Edits to a minibinder modelled against UPF0310 protein FH748_06585

The starting design was a 91-residue minibinder that lay against its target, UPF0310 protein FH748_06585 from Balneolaceae, mainly through its third helix and neighbouring strands. All structures and binding outcomes here were predicted by computation, not measured in an assay.

Target sequence: MNYWIIVASKDHMQDAKAGGFCQACHGKRWPLAKMNTGDGILFYSSKEKFSSGKSYQKFTAIGFVEDRVVYQPKINSDFNPYRRDIDFLDCEEVKIHPLLKKLHFVDNVNKWGYKLMNGFLEIDKHDFELIKSKMLTVH

Starting binder sequence: QSTLVILAKGIDLNKVAKKMSPEKAKLLREILGDDGGEQVFEFSDDDEANAFFERMEDLQEYFPARPKDDNIYELHLTEEAQAEIEADENQ

Binder F53, M56 and E57 met target M117, while binder T3, D46 and N71 made polar contacts with target K111. Each round edited the best design so far, called the reference, and was compared with it.

Round 1 combined L27V, E57R, A65L and L75I. Binder E57 had hydrogen-bonded to target S46 and touched V7 and M117, and binder A65 had met target M117 and N118. Binder L75 had grazed the target, and L27 had no lasting contact. The set amounted to a large downgrade in predicted binding. No reliable complex emerged, perhaps because arginine reversed the charge at a closely surrounded site.

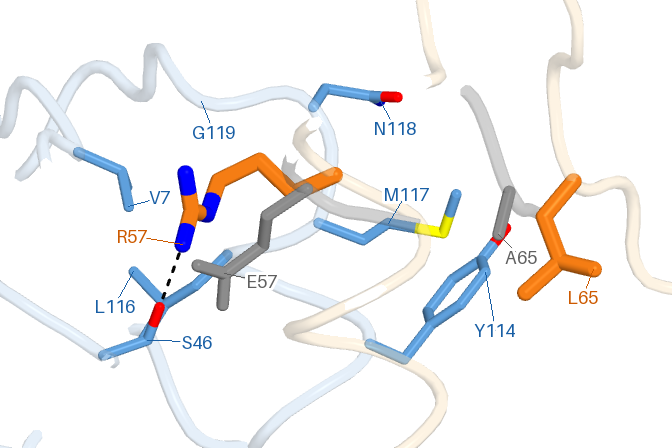
E57R and A65L near target V7, S46, M117 and N118, with old side chains gray, new ones orange and target residues blue. Dashes in these pictures mark polar contacts in a single prediction; the text goes by what most predictions agree on, which may be fewer bonds.

Round 2 made K24L, Q60A, P64L and P67K. Binder K24 had hydrogen-bonded to target H26, and binder Q60 to the backbone of target V7 and C25. The two prolines had touched target N118 and Y114, respectively. Under these edits, predicted affinity moved upward, and the variant became the reference. The first three positions kept little contact, but binder K67 lay against target Y114 and hydrogen-bonded to the D107 backbone. Binder D70 and Y73 gained bonds to target N108, so better anchoring on this loop may have outweighed the losses.

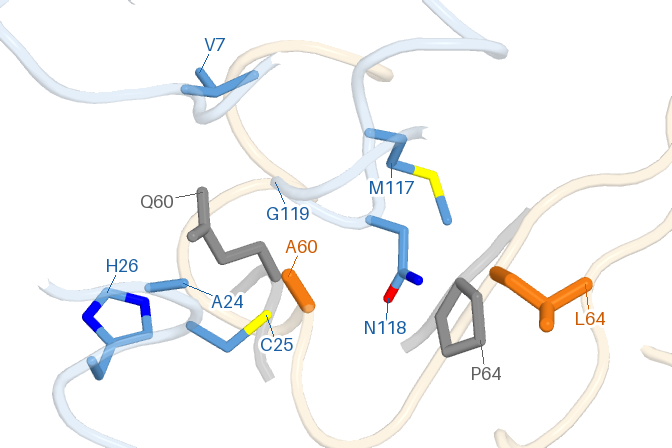
Q60A and P64L near target V7, C25, H26 and N118.

Round 3 introduced E54L, E61Y and N71Y. Binder E54 had hydrogen-bonded to target Q57, binder E61 had paired with target K28, and binder N71 had hydrogen-bonded to target K111. The variant's affinity was estimated to be far below the reference's. Its placement was uncertain, possibly because three polar partners gave way to greasier side chains at once.

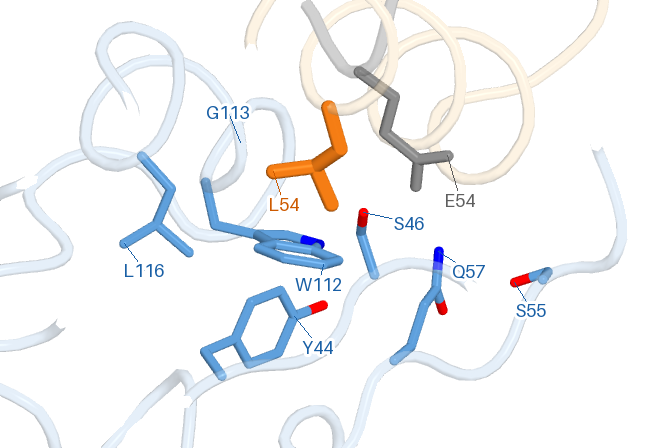
E54L near target S46, Q57 and W112.

Round 4 tested E57I, K67R and D70R. Binder E57 had bonded to target S46, binder K67 to target D107, and the backbone of binder D70 to target N108 and K111. The variant was expected to bind less tightly than the reference. Binder I57 touched target V7, L116 and M117, and binder R67 formed a salt bridge with target D107, but R70 made only glancing contact. The added nonpolar contact apparently did not repay the lost hydrogen bonds.

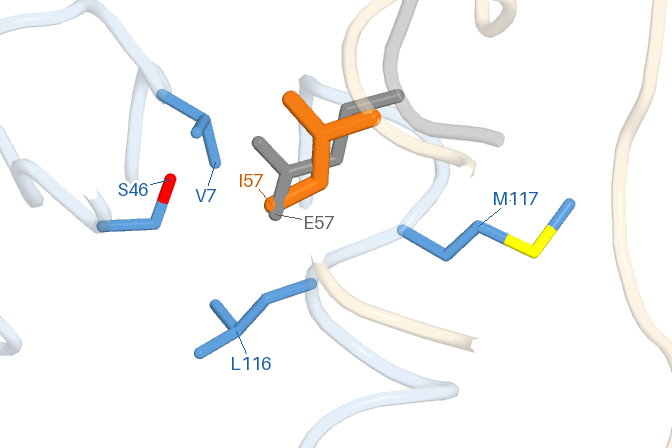
E57I near target V7, S46, L116 and M117.

Round 5 comprised N50W, F53W and F63Y. Binder N50 had hydrogen-bonded to the backbone of target N110 and G113. Binder F53 had rested on target G113, Y114 and M117, and binder F63 had brushed that methionine. With the reference as baseline, the edits sharply lowered predicted affinity. No dependable arrangement was found; two tryptophans may have been too bulky so close to the target backbone.

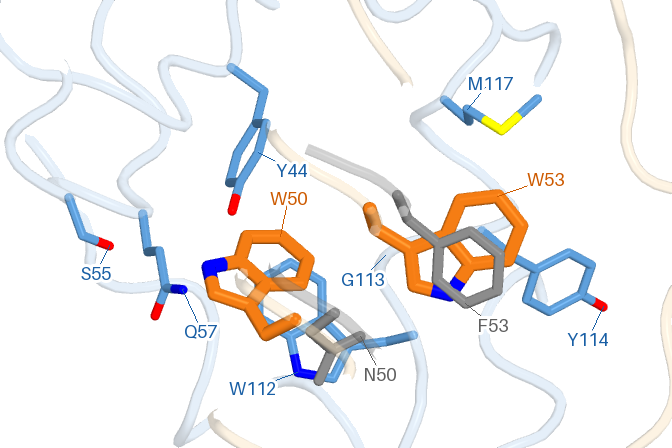
N50W and F53W near target W112, G113, Y114 and M117, with the variant overlaid on the reference pose.

Round 6 made K67Q alone, replacing the binder lysine that touched target Y114 and bonded to the D107 backbone. In the model, the variant behaved as a severely compromised binder. It had no well-defined position on the target. Glutamine can donate hydrogen bonds but is shorter and uncharged, suggesting that reach or charge mattered beside the acidic target D107.

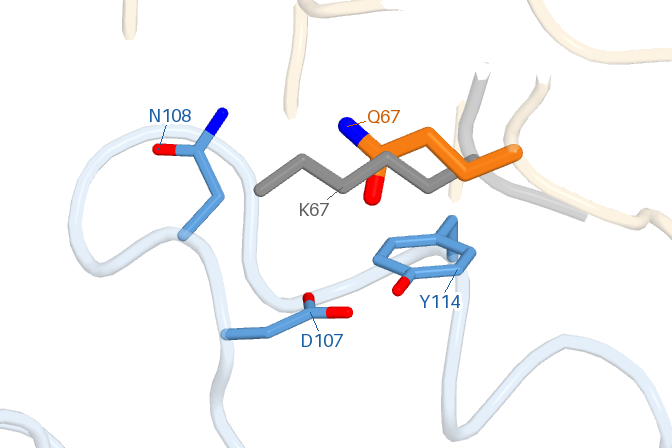
K67Q near target D107, N108 and Y114, overlaid on the reference pose.

Round 7 tried K67H at the same binder lysine, beside target D107 and Y114. This amounted to a large downgrade in predicted binding, again without a trustworthy complex. Histidine is short and mostly neutral, which fitted the same inference. The starting design had docked with proline here, however, so the need for a long cation may depend on the other round 2 edits.

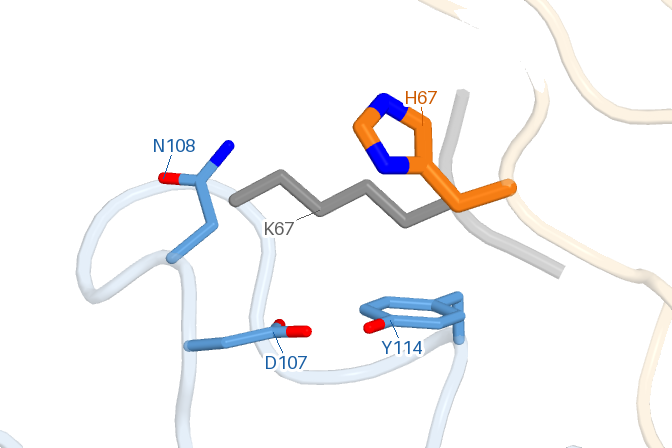
K67H near target D107, N108 and Y114, overlaid on the reference pose.

Round 8 combined T3V, F53N and E57R. Binder T3 had hydrogen-bonded to target K111, binder F53 had covered target G113, Y114 and M117, and binder E57 had bonded to target S46. Under these edits, computed affinity fell steeply, and the binding mode was unresolved. Losing a hydroxyl, an aromatic ring or an acid could each have been responsible.

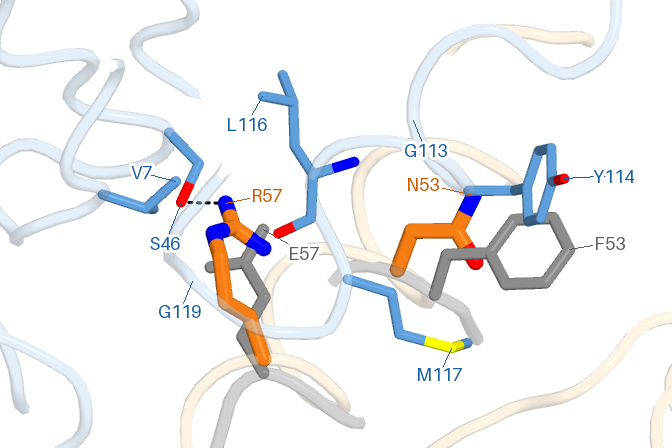
E57R and F53N near target S46, G113, Y114 and M117.

Round 9 introduced E54K, D58E and F63E. Binder E54 had met target S46 and Q57, the backbone of binder D58 had bonded to target H26, and binder F63 had skimmed target M117. Affinity was estimated to be much lower than the reference's. No convincing complex formed. A lysine near target K47 may have been repelled, and an acid may have been a poor substitute for the nonpolar binder F63.

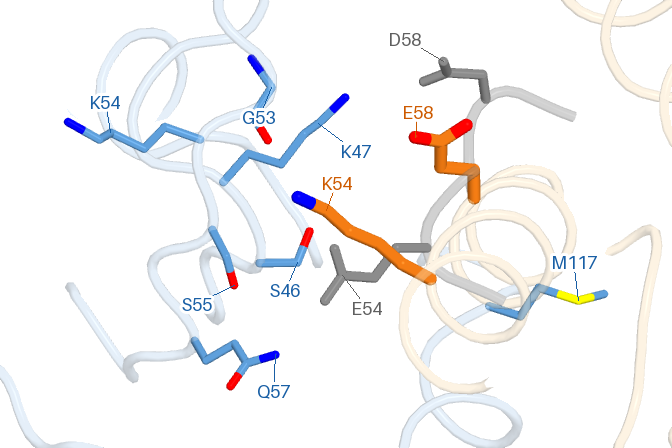
D58E and E54K near target S46, K47 and Q57, overlaid on the reference pose.

Round 10 made A65V alone, where the binder alanine touched target Y114 and M117. The variant was expected to bind more tightly and became the reference. Binder V65 kept both contacts and restored a backbone hydrogen bond to target N118, although some bonds to target D107 and N108 lapsed. Valine favors strands and adds modest nonpolar bulk, so it probably steadied this strand and filled the site better.

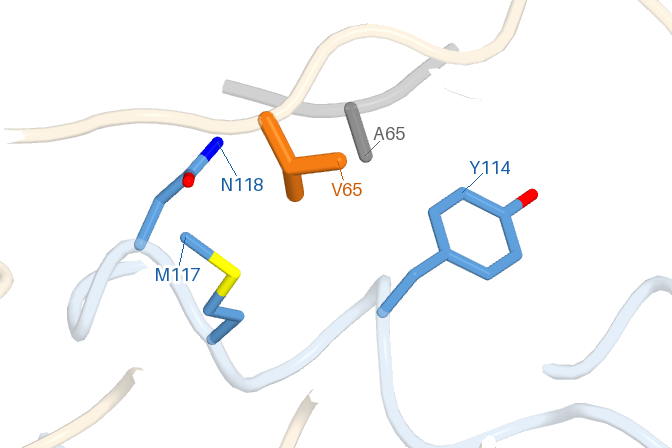
A65V near target Y114, M117 and N118.

Round 11 tested N50D, D58T, D70W and L75F. Binder N50 had bonded to the backbone of target N110, W112 and G113, and binder D58 had now paired with target K47. Binder D70 had bonded to target K111, and binder L75 had touched target M117. Relative to the reference, the edits greatly lowered predicted affinity and left the docking uncertain. Aspartate cannot donate hydrogen bonds to backbone carbonyls as asparagine can, and threonine cannot form a salt bridge; either might have contributed.

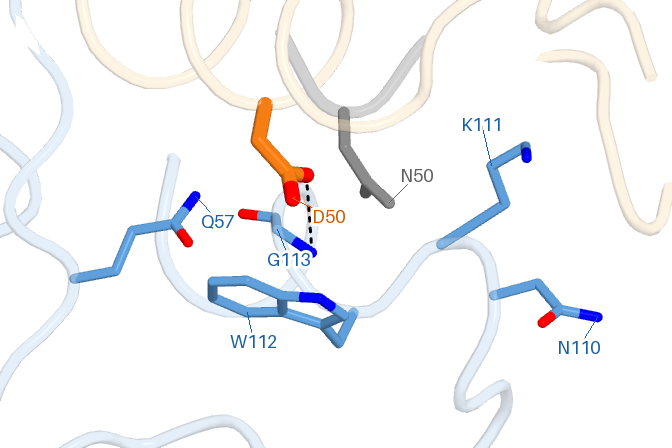
N50D near target N110, K111, W112 and G113.

Round 12 comprised T3M, E54R, K67I and L75Y. Binder T3 and E54 had hydrogen-bonded to target K111 and Q57, respectively. Binder K67 had formed a salt bridge with target D107, and binder L75 had met target M117. The variant behaved as a badly compromised binder in the model, with no settled orientation. Removing the charge at binder position 67 may have sufficed, given rounds 6 and 7.

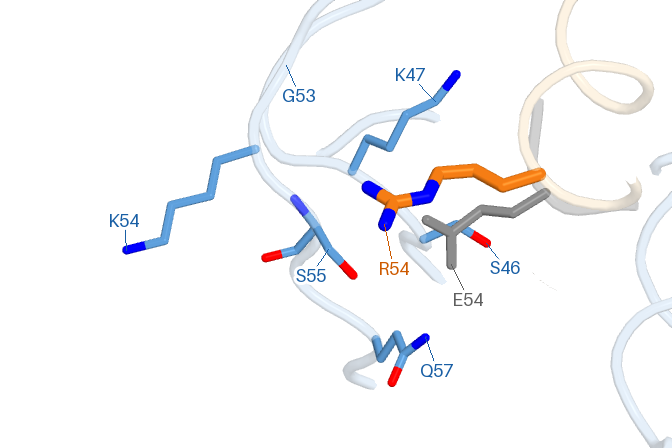
E54R near target S46, K47 and Q57, overlaid on the reference pose.

Round 13 made E23K, E61G and E80D. Binder E23 had lacked a persistent contact, while binder E61 and E80 had touched target H26 and K28, respectively. The set amounted to an upgrade in predicted binding and was carried forward. Binder K23 reached target F50, binder D80 met target W30, and G61 made little contact. Binder L24 gained target H26, and binder L27 gained target F50 and S51. Engagement of the binder's second helix plausibly supplied the gain, though no edit was isolated.

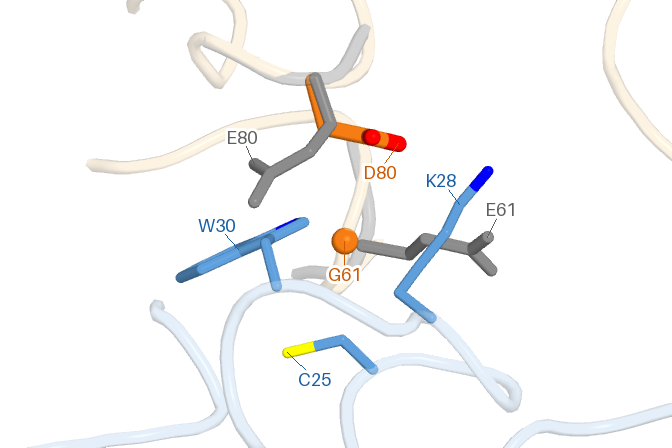
E61G and E80D near target C25, K28 and W30, with the old binder overlaid on the new pose.

Round 14 tried Y73F, at a binder tyrosine lying against target K111 and Y114. Under this edit, predicted affinity hardly moved, and the reference was retained. Phenylalanine kept both contacts, suggesting that the hydroxyl added little.

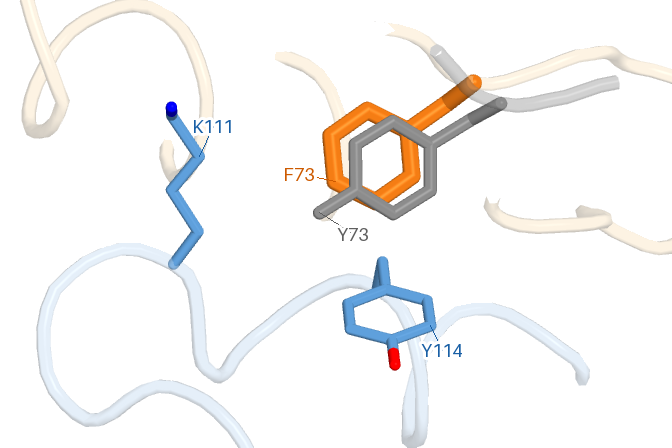
Y73F near target K111 and Y114.

Round 15 combined L27M, D46E, E57A and D58N. Binder L27 had touched target F50 and S51. Binder D46 and D58 had formed salt bridges with target K111 and K47, respectively, and binder E57 had bonded to target S46. Affinity was estimated to be far lower than the reference's. All four positions kept some contact, but both salt bridges and the serine bond disappeared, which probably explained much of the decline.

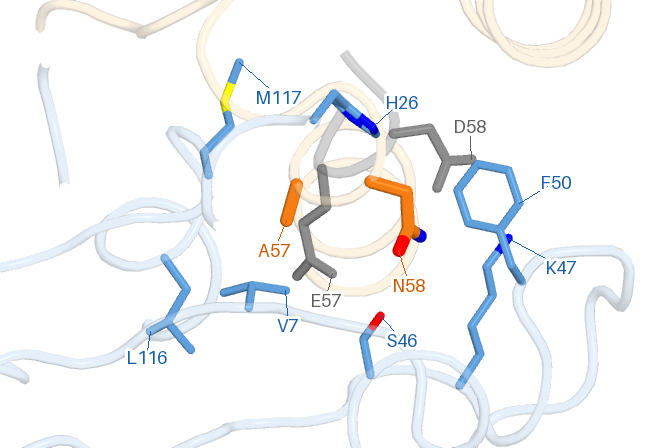
E57A and D58N near target H26, S46, K47 and M117.

Round 16 introduced K23F, A49N and E57Y. Binder K23 had touched target F50, binder A49 had touched target K111, and binder E57 had met target V7, S46 and M117. The variant was expected to bind much less tightly than the reference. Binder N49 bonded to target K111 and binder Y57 to the target G113 backbone, but the binder shifted and F23 lost contact. The tyrosine may have been too large for the glutamate's site.

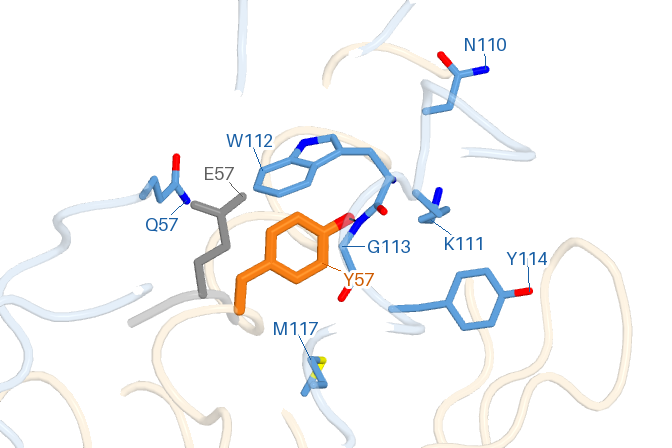
E57Y near target W112, G113 and M117, with the old binder overlaid on the new pose.

Round 17 tested T3I, E57L, F63L and V65I. Binder T3 and E57 had bonded to target K111 and S46, respectively. Binder F63 had grazed target M117, and binder V65 had rested on target Y114 and M117. Against the reference, the edits markedly lowered predicted affinity. Binder I3 and L63 were disengaged, L57 kept only nonpolar contacts, and I65 only its backbone bond. The second helix also lost contacts, suggesting that the whole interface loosened.

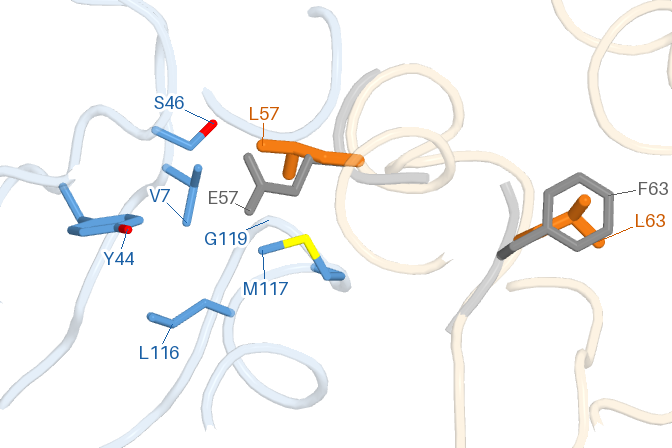
E57L and F63L near target V7, S46 and M117.

Round 18 comprised E57Q, F63D and V65Y. All three binder residues had touched target M117, F63 only lightly; the glutamate had also bonded to target S46 and the valine to target N118. The modelled variant behaved as a heavily compromised binder and could not be placed reliably. Tyrosine may have crowded the valine's site, although the lost charge at 57 and the new one at 63 were also candidates.

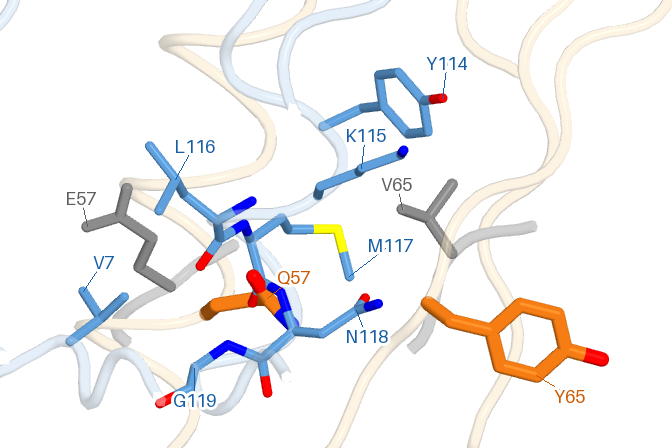
E57Q and V65Y near target V7, Y114, M117 and N118, overlaid on the reference pose.

Round 19 made I6K, A49L and D80S. Binder I6 had no regular target contact, binder A49 had touched target K111, and binder D80 had touched target W30. The set amounted to an upgrade in predicted binding and became the reference. Binder K6 remained off the interface, L49 lay against target K111, and S80 only brushed target W30. Binder N50 gained contact with target W112, but binder D46 lost its salt bridge. Leucine may have covered the target lysine's aliphatic stem better, though the contacts did not clearly explain the gain.

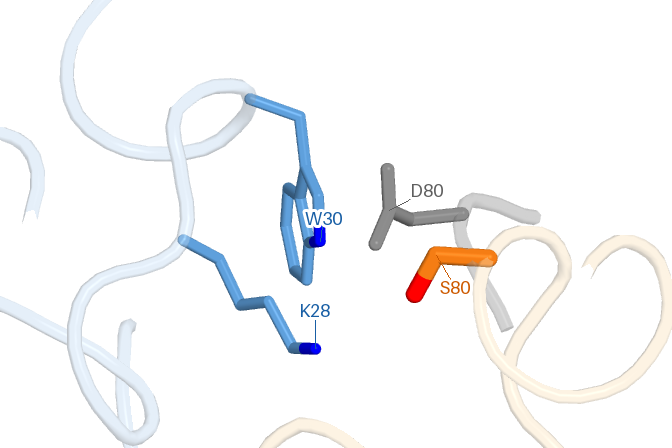
D80S near target K28 and W30.

The round 19 design was the best overall, carrying forward the edits of rounds 2, 10, 13 and 19. It was predicted to bind far better than the starting design, with a confidently modelled interface.

Final binder sequence: QSTLVKLAKGIDLNKVAKKMSPKLAKLLREILGDDGGEQVFEFSDDDELNAFFERMEDLAGYFLVRKKDDNIYELHLTESAQAEIEADENQ

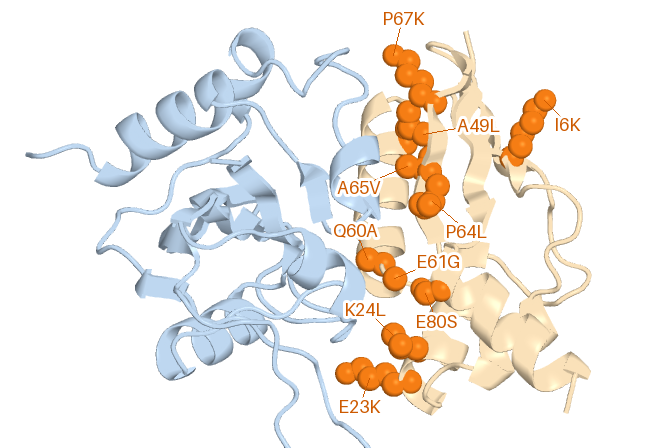
The final complex, with the target pale blue, the binder pale orange and side chains differing from the start shown as orange spheres.

The predictions favored a nonpolar centre over target Y114 and M117, supplied by binder F53, M56, V65, L75 and an aromatic at 73, where tyrosine and phenylalanine served alike. Single edits supported valine over alanine at 65, and lysine over glutamine or histidine at 67, beside target D107. A second patch, binder K23, L24 and L27 against target H26, F50 and S51, accompanied improved predicted binding.

Around this centre, the predictions favored retaining specific polar partners: binder N50 for the target backbone from N110 to G113, binder E54 for target Q57, binder E57 for target S46, binder D58 for target K47, and binder T3 and N71 for target K111. They disfavored variants with larger aromatics at binder 50, 53, 57 or 65, positive charge at 54 or 57, or any replacement tried for E57. Those edits always came in groups, so their individual costs remained uncertain.